User: The target is a type II toxin-antitoxin system RelE/ParE family toxin from Chloroflexota.

Target sequence: MDDWEIESSPEVDAFIVDNAGLSDELIDAIETLKLTEGLPDIGAMEVEPNLFYWLTAGHIVIYRRVAEKKRVRLISIKPDD

Starting minibinder: SLENLSEEELIEMLKNQAESMYKIVRQIIKDWAKANGLSLDDPEIKEFFAKLEKFHEEIVEYIEKNPKDITLAEIKQLFKDLPKKILGL

Predicted complex (target, then binder):
Amino acid sequence: MDDWEIESSPEVDAFIVDNAGLSDELIDAIETLKLTEGLPDIGAMEVEPNLFYWLTAGHIVIYRRVAEKKRVRLISIKPDD
Amino acid sequence: SLENLSEEELIEMLKNQAESMYKIVRQIIKDWAKANGLSLDDPEIKEFFAKLEKFHEEIVEYIEKNPKDITLAEIKQLFKDLPKKILGL
């Protein structure tokens, strides 16, 4: 029985390392993508097929949704300007 | 559910959606400009930001006057179509 999982990326890993002190709020918000199956109710936009920009916790989280594998692949995290 | 919200709470939720969509489209324009080697100070890019800002203000005004006539999904769709119109995609 497969559950939805979040896959990081080298760019996201580097962002997290370079920005030690990311709020628990952001990390917790990203984890909710497992529960919403990569489809949050508010603040997300599918800009191209399976590519999402999501404004949450003061950041724009960019991710791909790979429904056939039940995976959310994090591409980038950017501060909200 | 949305049915249990006061009108003021509904307006706030809809405006928060519109603000989120505005910020996402703003970032899309920034990302597109950088991918094409354009400065964010380029007059064409500044015009795109101005059009986006005006569109956002119009949506906020509509929400404040007609909060029961628009949904979270409709707000998202209005902003989703905008990059194609602004950028000619």

All structures and outcomes discussed here are computed predictions, not laboratory measurements.

The first design is K80V, in the binder's third helix. What happens?

Expert: Binder Lys80 rests against target Met45 and hydrogen-bonds to the target's Glu46 backbone. With valine, predicted binding is about the same, so the starting design remains the current lead. Val80 keeps the Met45 contact without the hydrogen bond, suggesting that bond is dispensable.

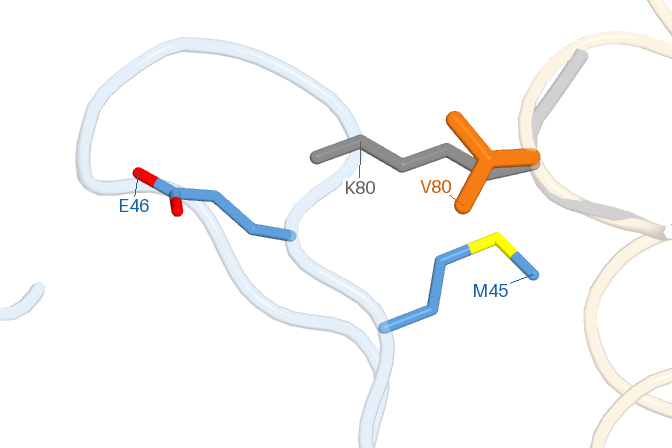
K80V beside target Met45 and Glu46, with the old side chain gray, the new one orange and target residues blue. Here and below, any dashes link polar atoms that lie close in one sampled model; some don't hold up in repeat predictions, and the text doesn't count them.

User: What about F79V, next door?

Expert: Binder Phe79 only grazes target Met45. The swap ranks worse. Val79 sits against Met45, but binder Leu72, Lys76 and Lys80 lose or change contacts, so the ring may help position the third helix.

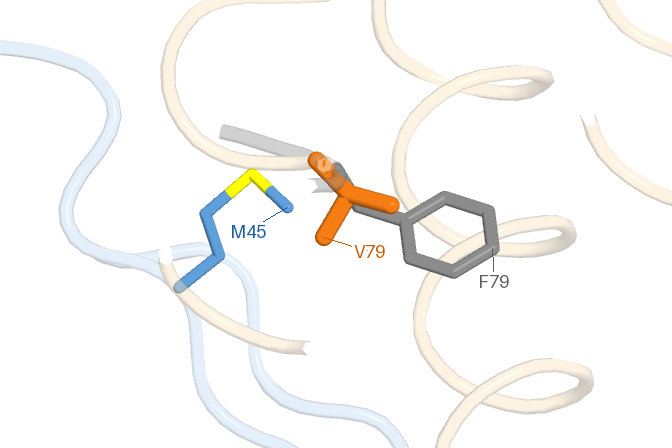
F79V with target Met45.

User: And S20T, in the first helix?

Expert: Binder Ser20 lies against target Leu55. Predicted affinity rises sharply, and this becomes the current lead. Thr20 touches both Leu55 and Gly43 on the target. Its extra methyl group probably fills space beside the glycine, which has no side chain.

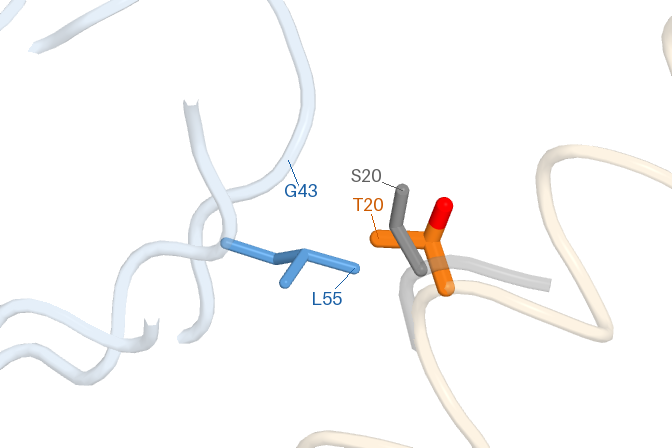
S20T with target Gly43 and Leu55.

User: How does R26N/K80E do on that background?

Expert: Here binder Arg26 brushes target Asp80 and Asp81, while binder Lys80 leans on target Met45. The pair underperforms in silico. Asn26 has no lasting contact, and Glu80 still meets Met45. Making the binder more negative near acidic target residues may hurt, though neither swap is isolated.

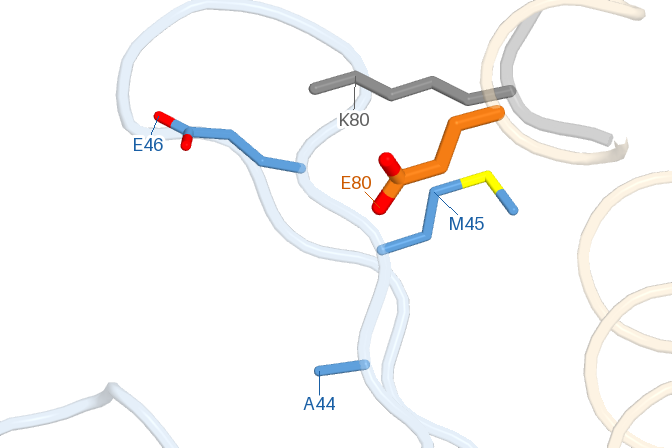
K80E with target Ala44, Met45 and Glu46.

User: What does V25K do?

Expert: Val25, in the binder's first helix, contacts target Met45. Lysine is predicted to weaken binding. It reaches the same methionine, so the cost may come from putting a charge in a greasy spot.

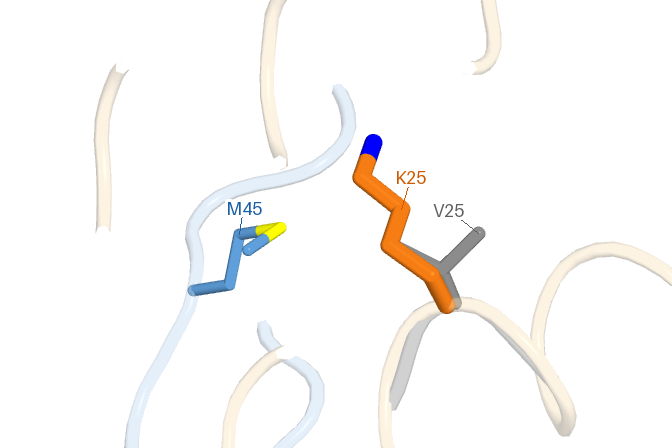
V25K beside target Met45.

User: And T20M/Q27W?

Expert: Binder Thr20 touches target Gly43 and Leu55, and binder Gln27 lies against target Tyr53, Ile60 and Lys78. This design ranks worse. Both positions keep their partners, with Met20 adding target Ile42 and Trp27 a hydrogen bond to target Asp80. However, binder Asp31 loses its salt bridge to Lys78. The larger side chains may disturb the fit despite adding contacts.

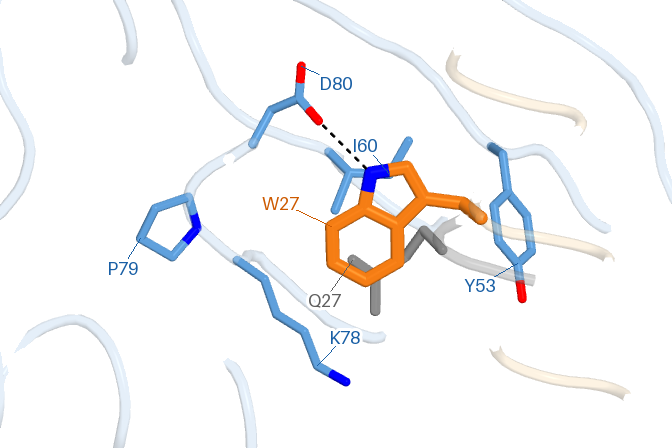
Q27W among target Tyr53, Ile60, Lys78, Pro79 and Asp80.

User: What happens with D31G, further along the first helix?

Expert: Binder Asp31 presses against target Tyr53, hydrogen-bonds to it and forms a salt bridge with target Lys78. Predicted affinity falls steeply. Gly31 holds no stable contact, and binder Gln27 also loses Lys78. Removing these interactions is the likely cause, and glycine may loosen the helix too.

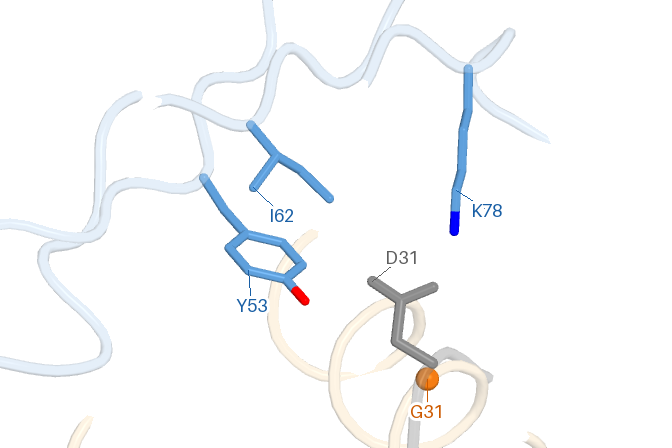
D31G with target Tyr53, Ile62 and Lys78.

User: How about I59V/P83M?

Expert: Neither Ile59, in the binder's second helix, nor Pro83, in its third, consistently touches the target. Predicted binding is stronger, and both swaps join S20T in the current lead. Val59 stays off the interface, while Met83 reaches target Val47. That hydrophobic contact and the removal of a helix-straining proline are plausible reasons, but the swaps' contributions cannot be separated.

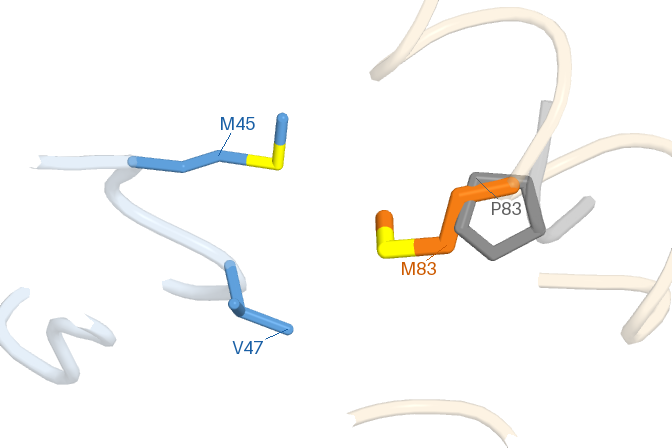
P83M with target Met45 and Val47.

User: What about T71S?

Expert: Thr71 sits in a binder loop without a regular target partner. Predicted affinity is essentially unchanged, and the swap is not kept. Serine makes no lasting contact either, as expected for a position outside the interface.

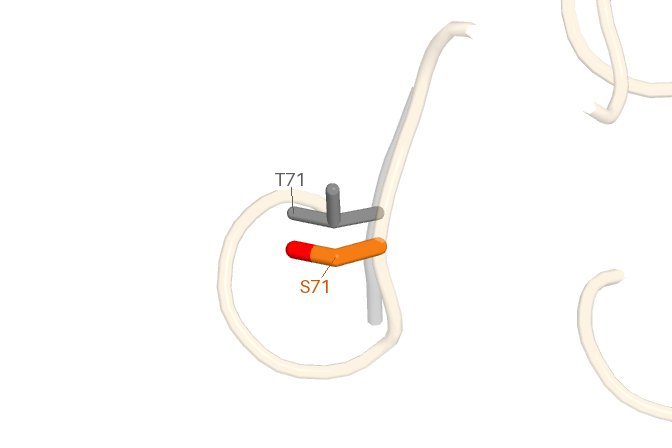
T71S, with no target residue near enough to draw.

User: And V25Q?

Expert: Binder Val25 rests on target Met45. Glutamine underperforms in silico. It keeps that contact, but binder Met21 shifts from target Gly43 to Met45, binder Lys80 loses its backbone hydrogen bond, and binder Met83 leaves target Val47. Together with V25K, this suggests the position suits a compact, nonpolar side chain.

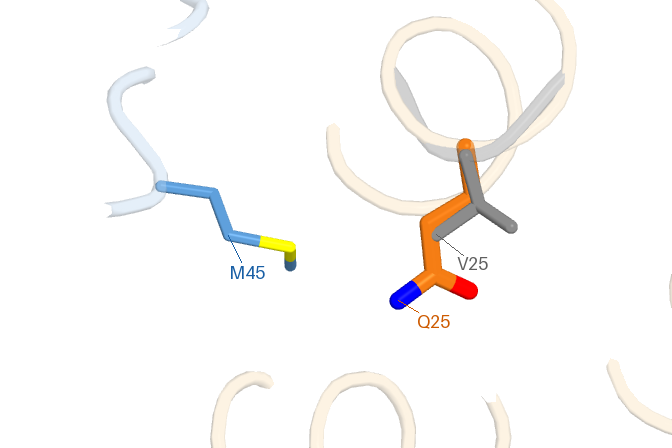
V25Q beside target Met45.

User: What comes of I28A/D31N?

Expert: Binder Ile28 touches target Val47 and Tyr53, while binder Asp31 bonds with target Tyr53 and Lys78. The design ranks about level, so the current lead stands. Ala28 keeps only Tyr53, and Asn31 retains the Tyr53 hydrogen bond without the salt bridge. Set beside D31G, this hints that the hydrogen bond matters more than the charge, although new contacts from binder Met21 and Met83 to target Met45 may compensate.

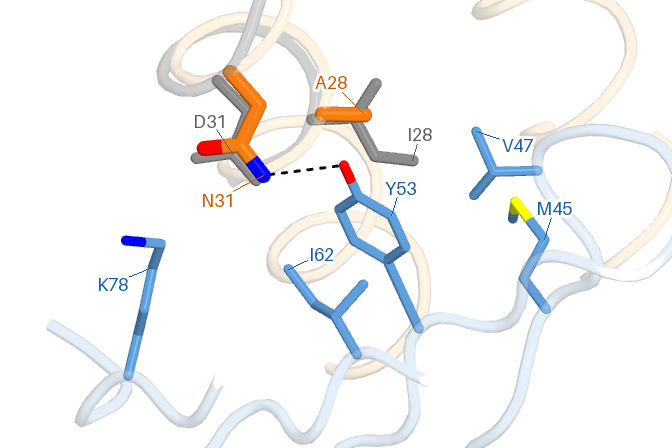
I28A/D31N with target Met45, Val47, Tyr53, Ile62 and Lys78.

User: How does M21L fare?

Expert: Met21, in the binder's first helix, lies over target Gly43. Predicted binding is weaker. Leu21 merely skims target Met45, perhaps because a branched side chain cannot reach where flexible methionine does.

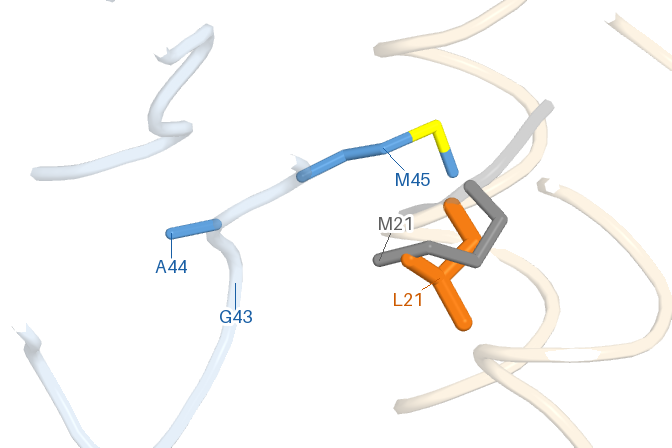
M21L with target Gly43, Ala44 and Met45.

User: And K23R/Q27Y?

Expert: Binder Lys23, also in the first helix, touches target Leu55 and forms a salt bridge with target Asp80. Binder Gln27 meets target Tyr53, Ile60 and Lys78. Predicted affinity falls. Arg23 keeps Leu55 and the salt bridge, but Tyr27 loses Lys78, and binder Asp31 loses both its partners. As with tryptophan, a ring at position 27 may crowd Asp31, though neither aromatic swap appears alone.

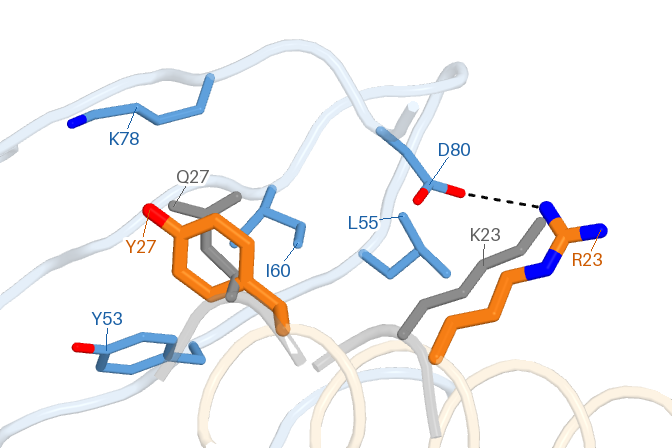
K23R/Q27Y with target Tyr53, Leu55, Ile60, Lys78 and Asp80.

User: What about K23F/K30T?

Expert: Binder Lys23 spans target Leu55 and Asp80, while binder Lys30 only brushes target Asp81. The pair is predicted to weaken binding. Phe23 makes glancing contacts, Thr30 has none that persist, and binder Met83 loses target Val47. Losing positive charge beside the target's acidic loop is a likely reason.

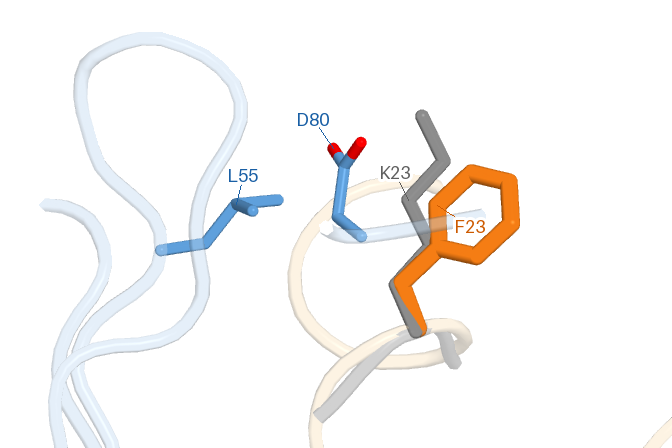
K23F with target Leu55 and Asp80.

User: What does K23L/D31M do?

Expert: Binder Lys23 and Asp31 form salt bridges with target Asp80 and Lys78 respectively, and Asp31 also hydrogen-bonds to target Tyr53. This design ranks far worse. Its placement on the target is too uncertain to describe new contacts. Presumably, nonpolar side chains cannot replace the polar pairings that help orient the helix.

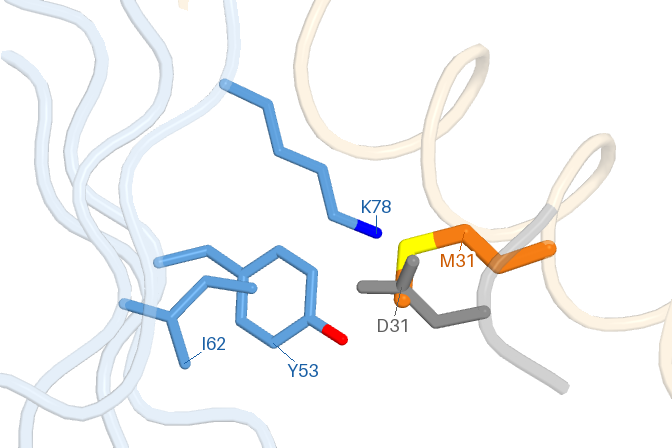
D31M with target Tyr53, Ile62 and Lys78.

User: And M21Q/R26Q?

Expert: In the current lead, binder Met21 covers target Gly43, and binder Arg26 hydrogen-bonds to the target's Asp81 backbone. Predicted binding is much weaker. Gln21 scarcely reaches target Ala44 and Met45, and Gln26 has no stable partner. Both losses may contribute, since the earlier designs altering either position also rank worse.

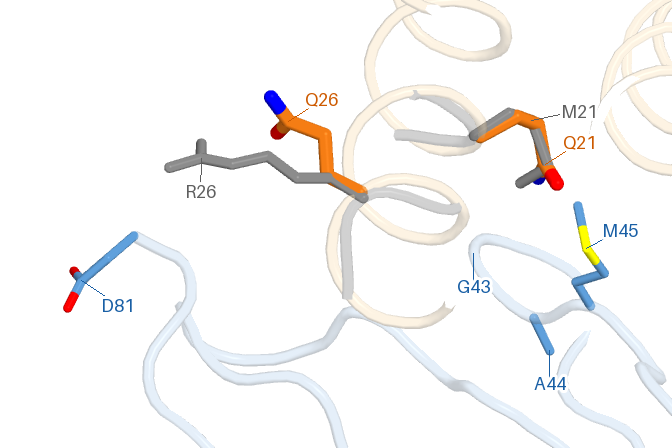
M21Q/R26Q with target Gly43, Ala44, Met45 and Asp81.

User: How about I28V/L82K?

Expert: Binder Ile28 sits against target Val47 and Tyr53, while Leu82, in the binder's third helix, has no consistent target contact. The design outperforms the current lead in silico and replaces it. Val28 keeps both partners, Lys82 stays off the interface, and binder Met21 gains target Met45. These contacts do not clearly explain the gain or single out either swap.

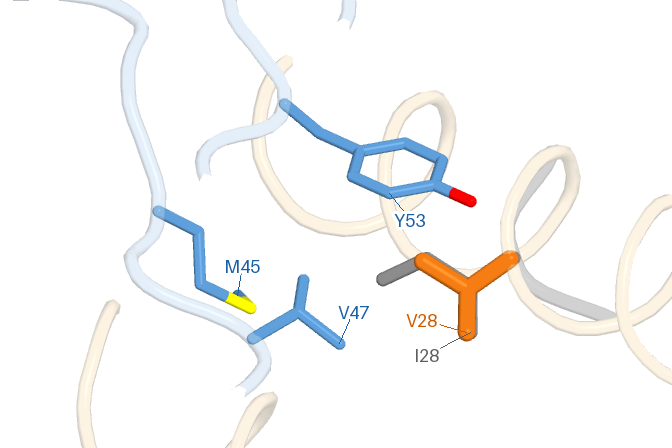
I28V with target Met45, Val47 and Tyr53.

User: Which design is best overall?

Expert: The one carrying S20T/I28V/I59V/L82K/P83M. It ranks far better than the start, and its interface is predicted with confidence.

Final sequence: SLENLSEEELIEMLKNQAETMYKIVRQVIKDWAKANGLSLDDPEIKEFFAKLEKFHEEVVEYIEKNPKDITLAEIKQLFKDKMKKILGL

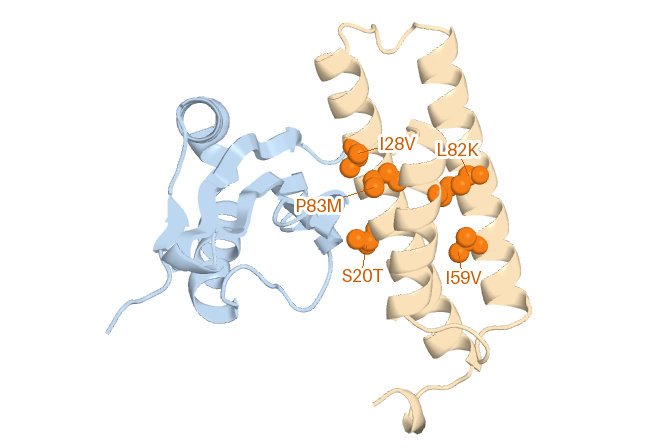
The whole final complex, with the target pale blue, the binder pale orange and side chains that differ from the start as orange spheres.

User: What does this target want from a binder?

Expert: The predictions favor a first helix that lays nonpolar groups across the target's Met45, Val47, Tyr53 and Leu55. On the binder, that means threonine at 20 and flexible methionine at 21, both reaching target Gly43, with compact valines at 25 and 28. Binder Ile24 is central to this patch, though never varied. From the third helix, binder Lys76 and Lys80 meet target Met45, and binder Met83 reaches target Val47.

Around that patch, the predictions favor positive side chains at binder positions 23, 26 and possibly 30, facing target Asp80 and Asp81. They also favor glutamine at 27 and a hydrogen-bonding partner for target Tyr53 at 31. Much of this evidence comes from paired swaps, so individual roles are inferred.

They argue against long polar side chains at binder position 25, aromatic rings at 27, glycine at 31, nonpolar replacements for Lys23 and Asp31, replacing Met21 and shrinking Phe79.